Interviewer: The target is a NUDIX domain-containing protein from Brevibacillus: MATKMVSTVIVQEDQFLLIREESKECGGLWNIPSGVVQAGEKIMDAAVREASEKTALQVDLIGLAGIYQFVDATGEQVVCNVFTATVSGGSIQIDGTKIIEARWFRLTEIEQLDDDTLCHAHLVRRVFEDIKNNGKNG

The starting minibinder is: LKFFRSFKISQDGDDKGQLLFLLENFQELFEEIFEYIADEDENYKYAEEVYDEAQEEVNKLIKDLEKKEDDDFDSSDYIDEMEDIKFEFIIRLQ

Modelled complex:
Amino acid sequence: MATKMVSTVIVQEDQFLLIREESKECGGLWNIPSGVVQAGEKIMDAAVREASEKTALQVDLIGLAGIYQFVDATGEQVVCNVFTATVSGGSIQIDGTKIIEARWFRLTEIEQLDDDTLCHAHLVRRVFEDIKNNGKNG
Amino acid sequence: LKFFRSFKISQDGDDKGQLLFLLENFQELFEEIFEYIADEDENYKYAEEVYDEAQEEVNKLIKDLEKKEDDDFDSSDYIDEMEDIKFEFIIRLQ
């Protein structure tokens, strides 16, 4: 069975929000705010909901970076819908249990992170490269 | 229409079941984006016709893939066609 997921690249002042999760899969690694689309939930609604649950931010979706299919570390087939978004409300609040840190990064700072500090580094790199290429000429 | 303009579709591997799941996800997201950009102006009926035709093409891709044997297809053909469907949708509605 394949898992349907969302990730929300939140953009503010040319910076991108990454979070660190206390989880078995990504144990303290940086990732894009992400989550599973719930049964009966629209994909775009899940992207907004997951951003809010993980960061307390309300966001407006402004684009789609892409649809990415991969096999995760557990062998699960995943399709991840990755959106870009801007903050429309709220202030960052971390729940203190699974999410231990949130930080704004410039793109160059993300490019300088070691891959071993990133959850699903291949995917995260692909996503930010795609976003860079889409925004480079505009 | 900006949602459609630059996004990528990427697949790791050539598994038939994975490609079917990707096609179904594309179809679902396409519907959501259409609902997001649709409004009640004078062109709504035309926009809906263009959208219905695009989804019919996605349905044909899914049915075509379902008939293929597991290793008797090239995933890139289906990904390219999804890109073409997206592009035609954008062009016809501009």

Designer: Every structure and every verdict on binding here comes from prediction, not measurement.

Interviewer: What does the first round do, with glutamine in place of the binder's Glu28?

Designer: It ranks level with the starting design, which stays as the template, the best design so far. The salt bridge to target Lys4 becomes a hydrogen bond, and contact with target Ile43 persists, so the charge seems dispensable.

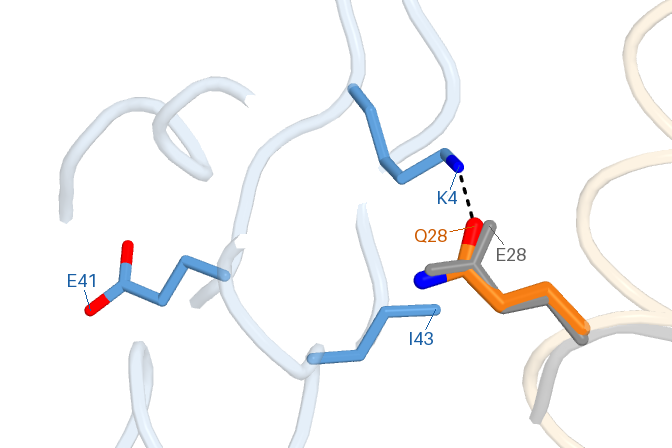
Glutamine (orange) in place of Glu28 (gray), with target Lys4, Glu41 and Ile43 in blue. The close-ups each come from a single predicted structure, whose polar contacts are dashed; a bond that most other predictions lack is treated as absent in the text.

Interviewer: And tyrosine in place of Phe3, in the binder's opening loop?

Designer: The calculation has no preference, so phenylalanine stays. Tyrosine hydrogen-bonds to the backbone of target Leu61 but loses the target's hydrophobic Met44, Leu64 and Phe83. The gain and loss may cancel.

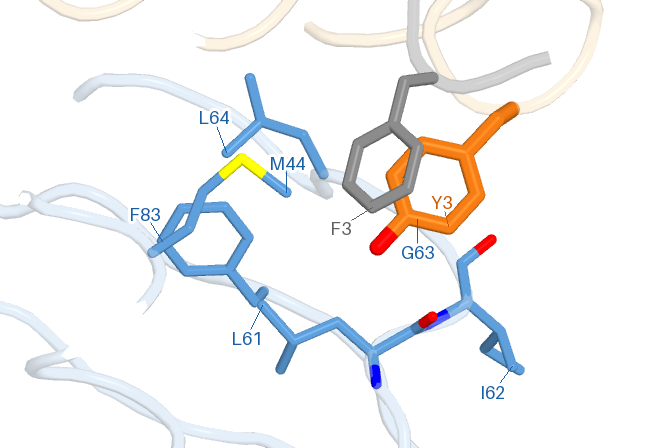
Tyrosine in place of Phe3, with target Met44, Leu61, Leu64 and Phe83.

Interviewer: What about histidine in place of both Phe7 and Leu29, with glutamate in place of Asp12?

Designer: The combination is strongly disfavored. No reliable bound arrangement emerges, so the new contacts are unknown. In the template, Phe7 and Leu29 both rest against target Leu64 and Ile67. Polar histidines plausibly suit that patch poorly, but no replacement is isolated.

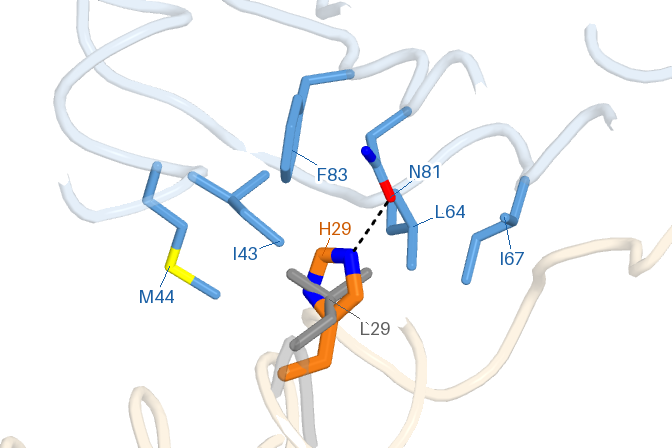
Histidine in place of Leu29, with target Ile43, Leu64, Ile67 and Phe83.

Interviewer: Next is glutamine in place of Lys8, methionine in place of Phe21 and lysine in place of Glu32.

Designer: That ranks far lower, again without a dependable structure. The template's Lys8 pairs with a target strand, Phe21 covers target Ala2 through Lys4, and Glu32 hydrogen-bonds to the backbone of target Ile43 and Met44. A lysine side chain cannot accept such bonds, which is one possible cause.

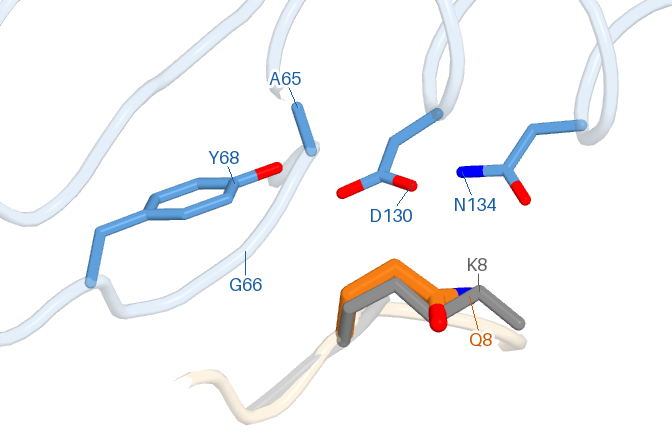
Glutamine in place of Lys8, with target Ala65, Asp130 and Asn134.

Interviewer: How about tyrosine in place of Gln11, isoleucine in place of Val50 and leucine in place of Ala54?

Designer: Together they are predicted to stabilize the complex, and all enter the template. The contacts don't explain why. Tyr11, on the binder's strand, lies against target Gln69 as glutamine did, while binder Asp12 loses its backbone pairing with that residue. Positions 50 and 54, in the second helix, have no persistent target contact; larger side chains might fill the binder's core better.

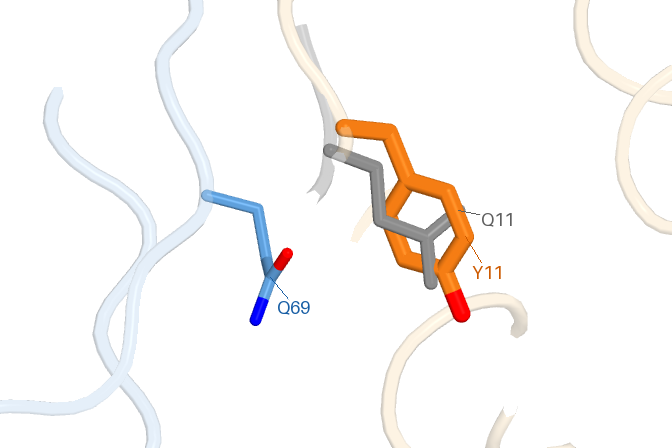
Tyrosine in place of Gln11, with target Gln69.

Interviewer: What follows from glutamate in place of both Lys8 and Asn25, plus arginine in place of Ser10?

Designer: The ranking hardly moves, and the template stands. Arg10 forms a salt bridge with target Asp130, and Glu25 trades a hydrogen bond to target Asn81 for a salt bridge with target Lys4. However, Glu8 sits near target Asp130 and Arg10 near target Arg126, so repulsion may offset the gains.

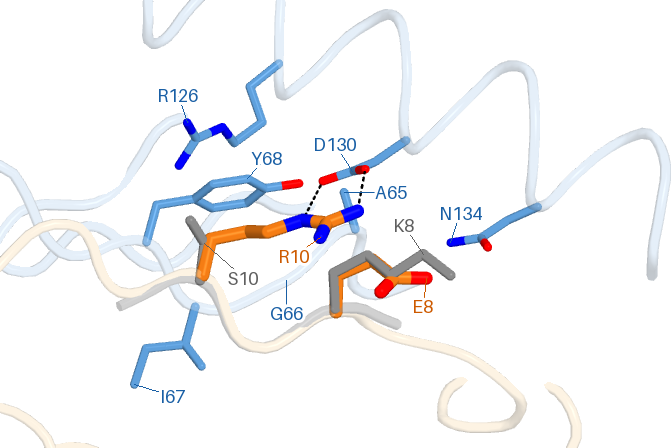
Arginine in place of Ser10 and glutamate in place of Lys8, with target Tyr68, Arg126 and Asp130.

Interviewer: And histidine in place of Phe21, methionine in place of Leu29 and arginine in place of Glu32, all on the first helix?

Designer: They underperform badly in silico. Met29 keeps much of leucine's packing, but His21 loses target Lys4 and Val79, and Arg32 gives up the backbone bonds to target Ile43 and Met44. The helix probably loses support at two separate places.

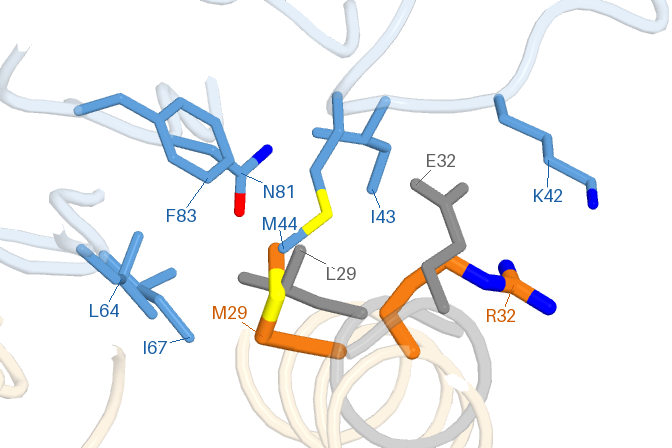
Methionine in place of Leu29 and arginine in place of Glu32, with target Lys42, Ile43, Met44 and Leu64.

Interviewer: What about leucine in place of both Phe21 and Glu32, with valine in place of Leu22?

Designer: This is predicted to destabilize the complex greatly. Val22 reaches target Gln69, but Leu21 no longer covers target Thr3, Lys4 or Val79. Leu32 still touches target Ile43 and Met44 without hydrogen-bonding to them. Packing alone may be insufficient there, though the effects cannot be separated.

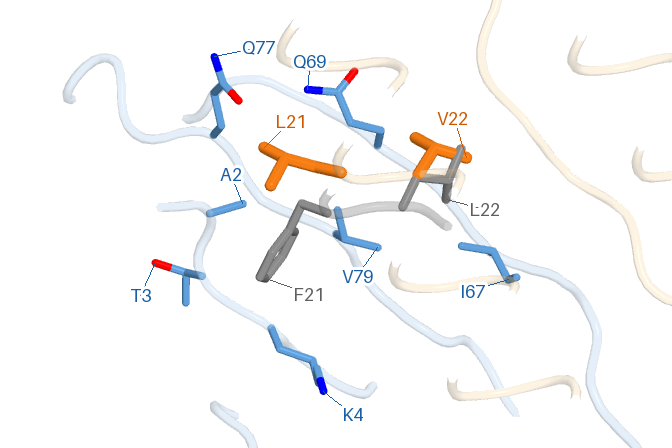
Leucine in place of Phe21 and valine in place of Leu22, with target Ala2, Gln69, Gln77 and Val79.

Interviewer: How does valine in place of Arg5 fare?

Designer: It ranks higher and joins the template. Neither residue holds a lasting contact with the target, but the binder's neighboring Phe4 gains backbone hydrogen bonds with target Ile62 and Leu64. Valine favors extended backbones, so it may help this loop lie like a strand.

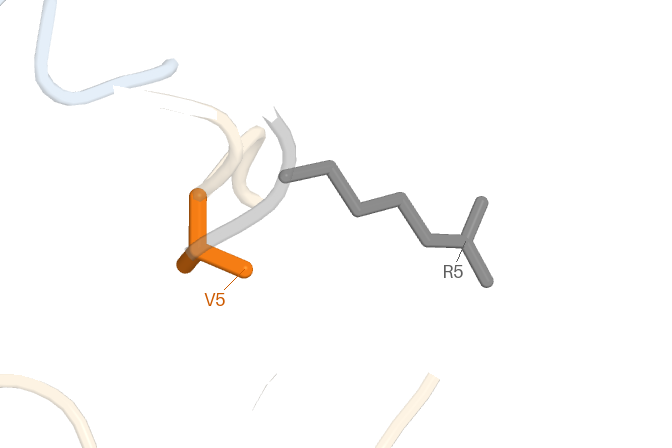
Valine in place of Arg5, with no target residue near enough to show.

Interviewer: And glycine in place of Ser6, next door?

Designer: It performs about equally in silico, so serine stays. The backbone hydrogen bond to target Asn134 fades to a glancing contact, suggesting that this bond contributes little.

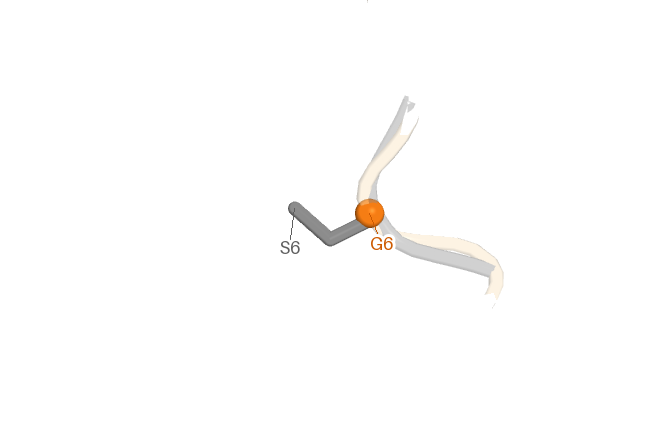
Glycine in place of Ser6, with no target residue close enough to draw.

Interviewer: What happens with proline in place of Leu29?

Designer: The calculation strongly disfavors it. Proline still meets target Ile43, Leu64 and Ile67, but not Phe83. It also lacks the amide hydrogen that a helix relies on, so strain in the binder's first helix probably adds to the lost packing.

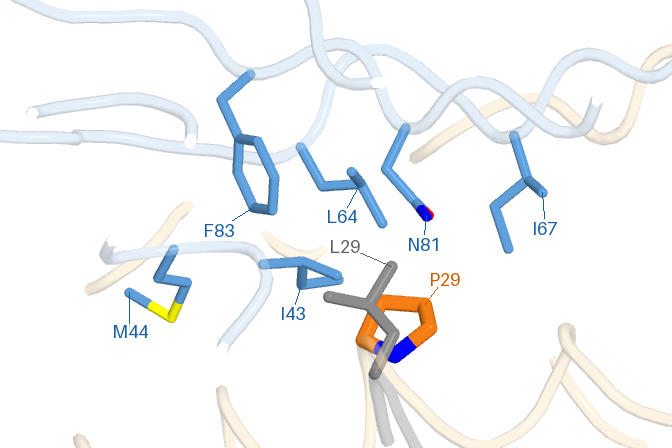
Proline in place of Leu29, with target Ile43, Leu64, Ile67 and Phe83.

Interviewer: Next is tyrosine in place of Lys8, serine in place of Gln18 and phenylalanine in place of Glu42.

Designer: That design ranks much lower. Tyr8 gains a hydrogen bond to target Asn134 but loses backbone pairing with target Ala65. Ser18 keeps a hydrogen bond to target Gln77, and position 42 stays off the interface. Binder Phe3 also slips from target Leu64 and Phe83. This round alone cannot assign the blame.

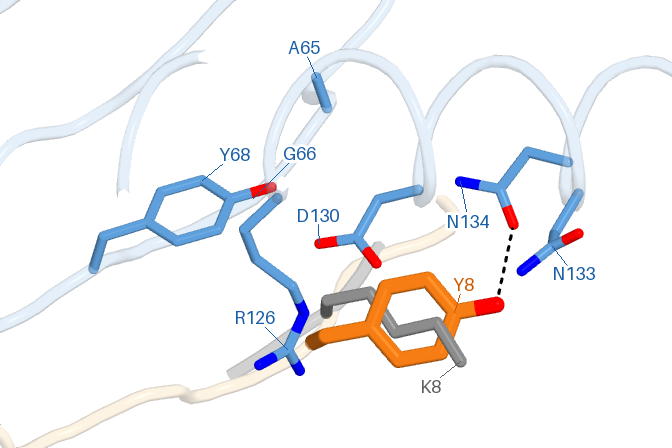
Tyrosine in place of Lys8, with target Ala65, Asp130 and Asn134.

Interviewer: What about serine in place of Lys2, arginine in place of Phe4 and glycine in place of Ser6?

Designer: Predicted stability is essentially unchanged, and the template is kept. Ser2 and Gly6 only graze the target. Arg4 adds contact with target Asn134 and preserves the pairing with target Ile62 and Leu64, so the backbone seems to be what counts at position 4.

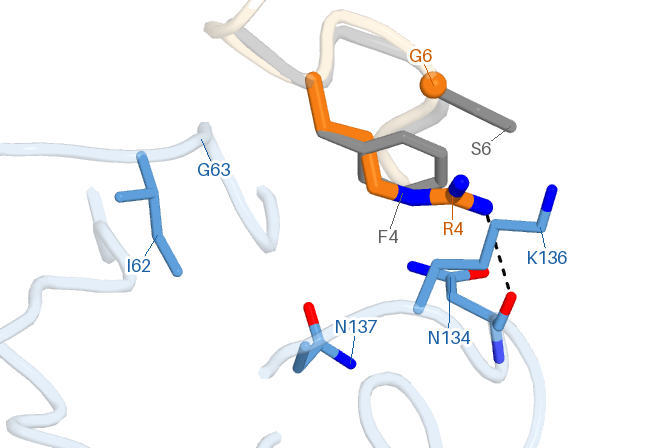
Arginine in place of Phe4 and glycine in place of Ser6, with target Ile62, Gly63 and Asn134.

Interviewer: And methionine in place of Phe21, by itself?

Designer: It ranks alongside the template and isn't adopted. On the target, methionine keeps Ala2, Thr3 and Val79, loses Lys4, and adds Gln77 and Val78. A long, flexible hydrophobic chain apparently can substitute for the ring. That points toward Gln8 or Lys32 in the earlier combination, although the template has since changed.

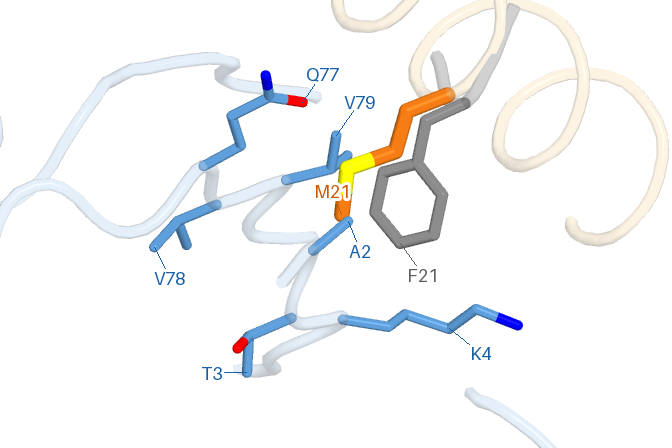
Methionine in place of Phe21, with target Ala2, Thr3, Gln77 and Val79.

Interviewer: What does phenylalanine in place of Glu42 do alone?

Designer: It is predicted to destabilize the complex sharply, although neither side chain steadily touches the target. Binder Phe3 again loses target Leu64 and Phe83, so this second-helix replacement may alter the binder's fold or seating. It could account for the drop seen when it accompanies Tyr8 and Ser18.

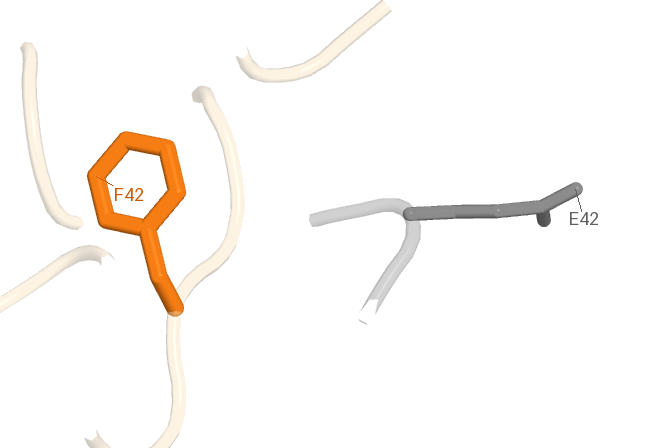
Phenylalanine in place of Glu42, with the old binder overlaid on the new pose and no target residue near enough to show.

Interviewer: How about leucine in place of Phe7?

Designer: Leucine underperforms in silico. It retains target Leu64 and Ile67 but loses Gly66. Glycine leaves the target's backbone exposed, and a broad, flat ring probably covers that surface better than a branched chain.

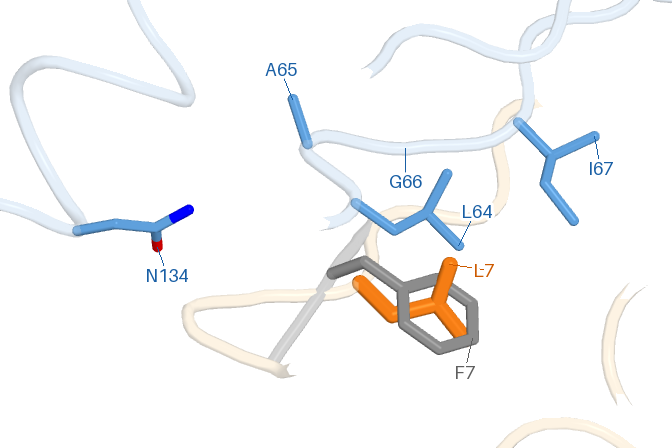
Leucine in place of Phe7, with target Leu64, Gly66 and Ile67.

Interviewer: Suppose leucine in place of Phe7 comes with aspartate in place of both Ser10 and Gln18?

Designer: That also ranks lower than the template. Asp10 turns a hydrogen bond with target Arg126 into a salt bridge, but Asp18 loses its hydrogen bond to target Gln77, and Leu7 again misses target Gly66. The new charge pair appears insufficient to compensate.

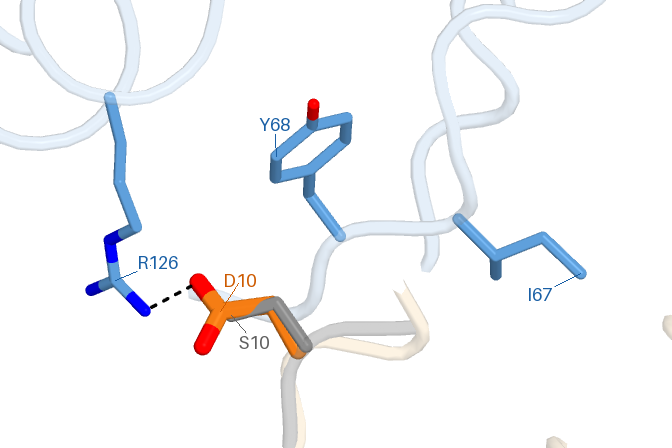
Aspartate in place of Ser10, with target Ile67, Tyr68 and Arg126.

Interviewer: And arginine in place of Phe3, leucine in place of Phe7 and glutamate in place of Lys8?

Designer: The set is disfavored by the calculation. Arg3 bonds to target Ile62 through its backbone but abandons the ring's hydrophobic contacts. Glu8 loses pairing with target Ala65 and brings negative charge near target Asp130. Leu7 does reach target Gly66 here, so touching that residue is not enough to rescue the design.

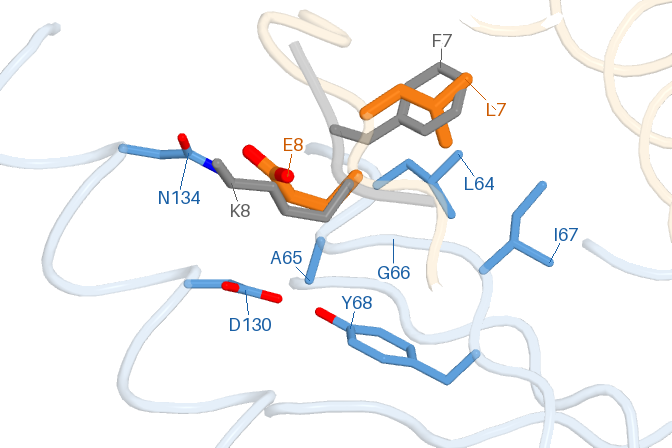
Glutamate in place of Lys8 and leucine in place of Phe7, with target Leu64, Gly66, Ile67 and Asp130.

Interviewer: What about phenylalanine in place of Gly13, isoleucine in place of Phe21 and asparagine in place of Glu28?

Designer: They rank far below the template. Phe13 exchanges a backbone bond to target Gln69 for contact with target Val71. Ile21 keeps only target Ala2, and Asn28 loses both the salt bridge to target Lys4 and packing against target Ile43. Any of these losses could contribute.

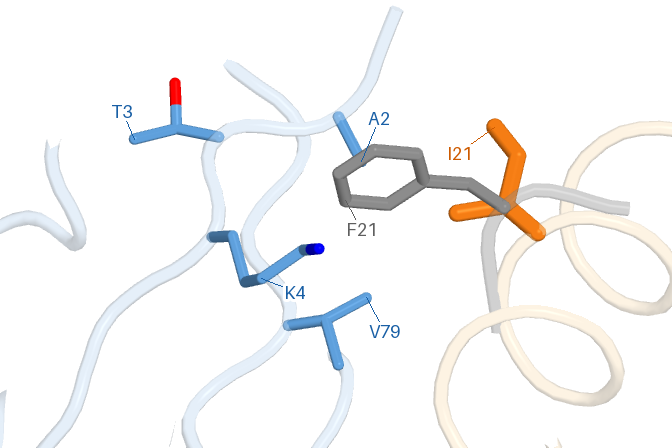
Isoleucine in place of Phe21, with target Ala2, Thr3, Lys4 and Val79.

Interviewer: Which design is best overall?

Designer: The template carrying Val5, Tyr11, Ile50 and Leu54 ranks higher than the start and has a confidently predicted interface. Its sequence is: LKFFVSFKISYDGDDKGQLLFLLENFQELFEEIFEYIADEDENYKYAEEIYDELQEEVNKLIKDLEKKEDDDFDSSDYIDEMEDIKFEFIIRLQ

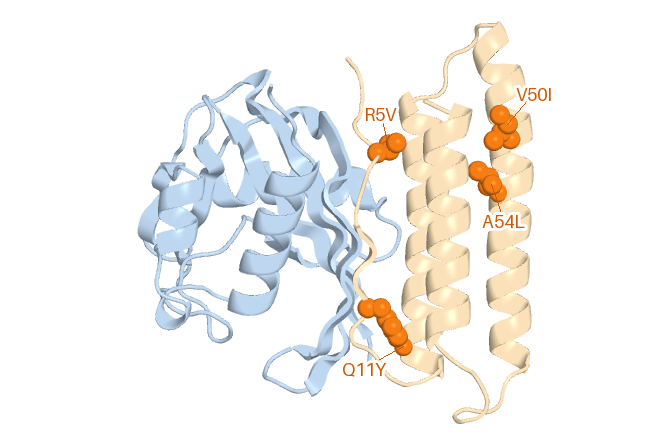
The final complex, with the target pale blue, the binder pale orange and side chains that differ from the start as orange spheres.

Interviewer: So what does this target want from a binder?

Designer: The predictions favor an extended segment whose backbone at positions 4, 8 and 10 pairs with target Ile62, Leu64, Ala65, Ile67 and Gln69, apparently helped by valine at 5. Over the neighboring hydrophobic patch, they favor phenylalanine at binder position 7 and leucine at 29, with either phenylalanine or tyrosine at 3.

Along the binder's first helix, they favor phenylalanine or methionine at 21 to reach target Val79, and glutamate or glutamine at 28 to bond with target Lys4. Glutamate at 32 seems worth keeping for the backbone of target Ile43 and Met44, though that evidence comes only from combined replacements.

In the second helix, Ile50 and Leu54 are favored as a set with the strand's Tyr11. The calculation disfavors proline at 29, leucine at 7 and phenylalanine at 42, and it gives no net reward for extra salt bridges that come with like charges side by side.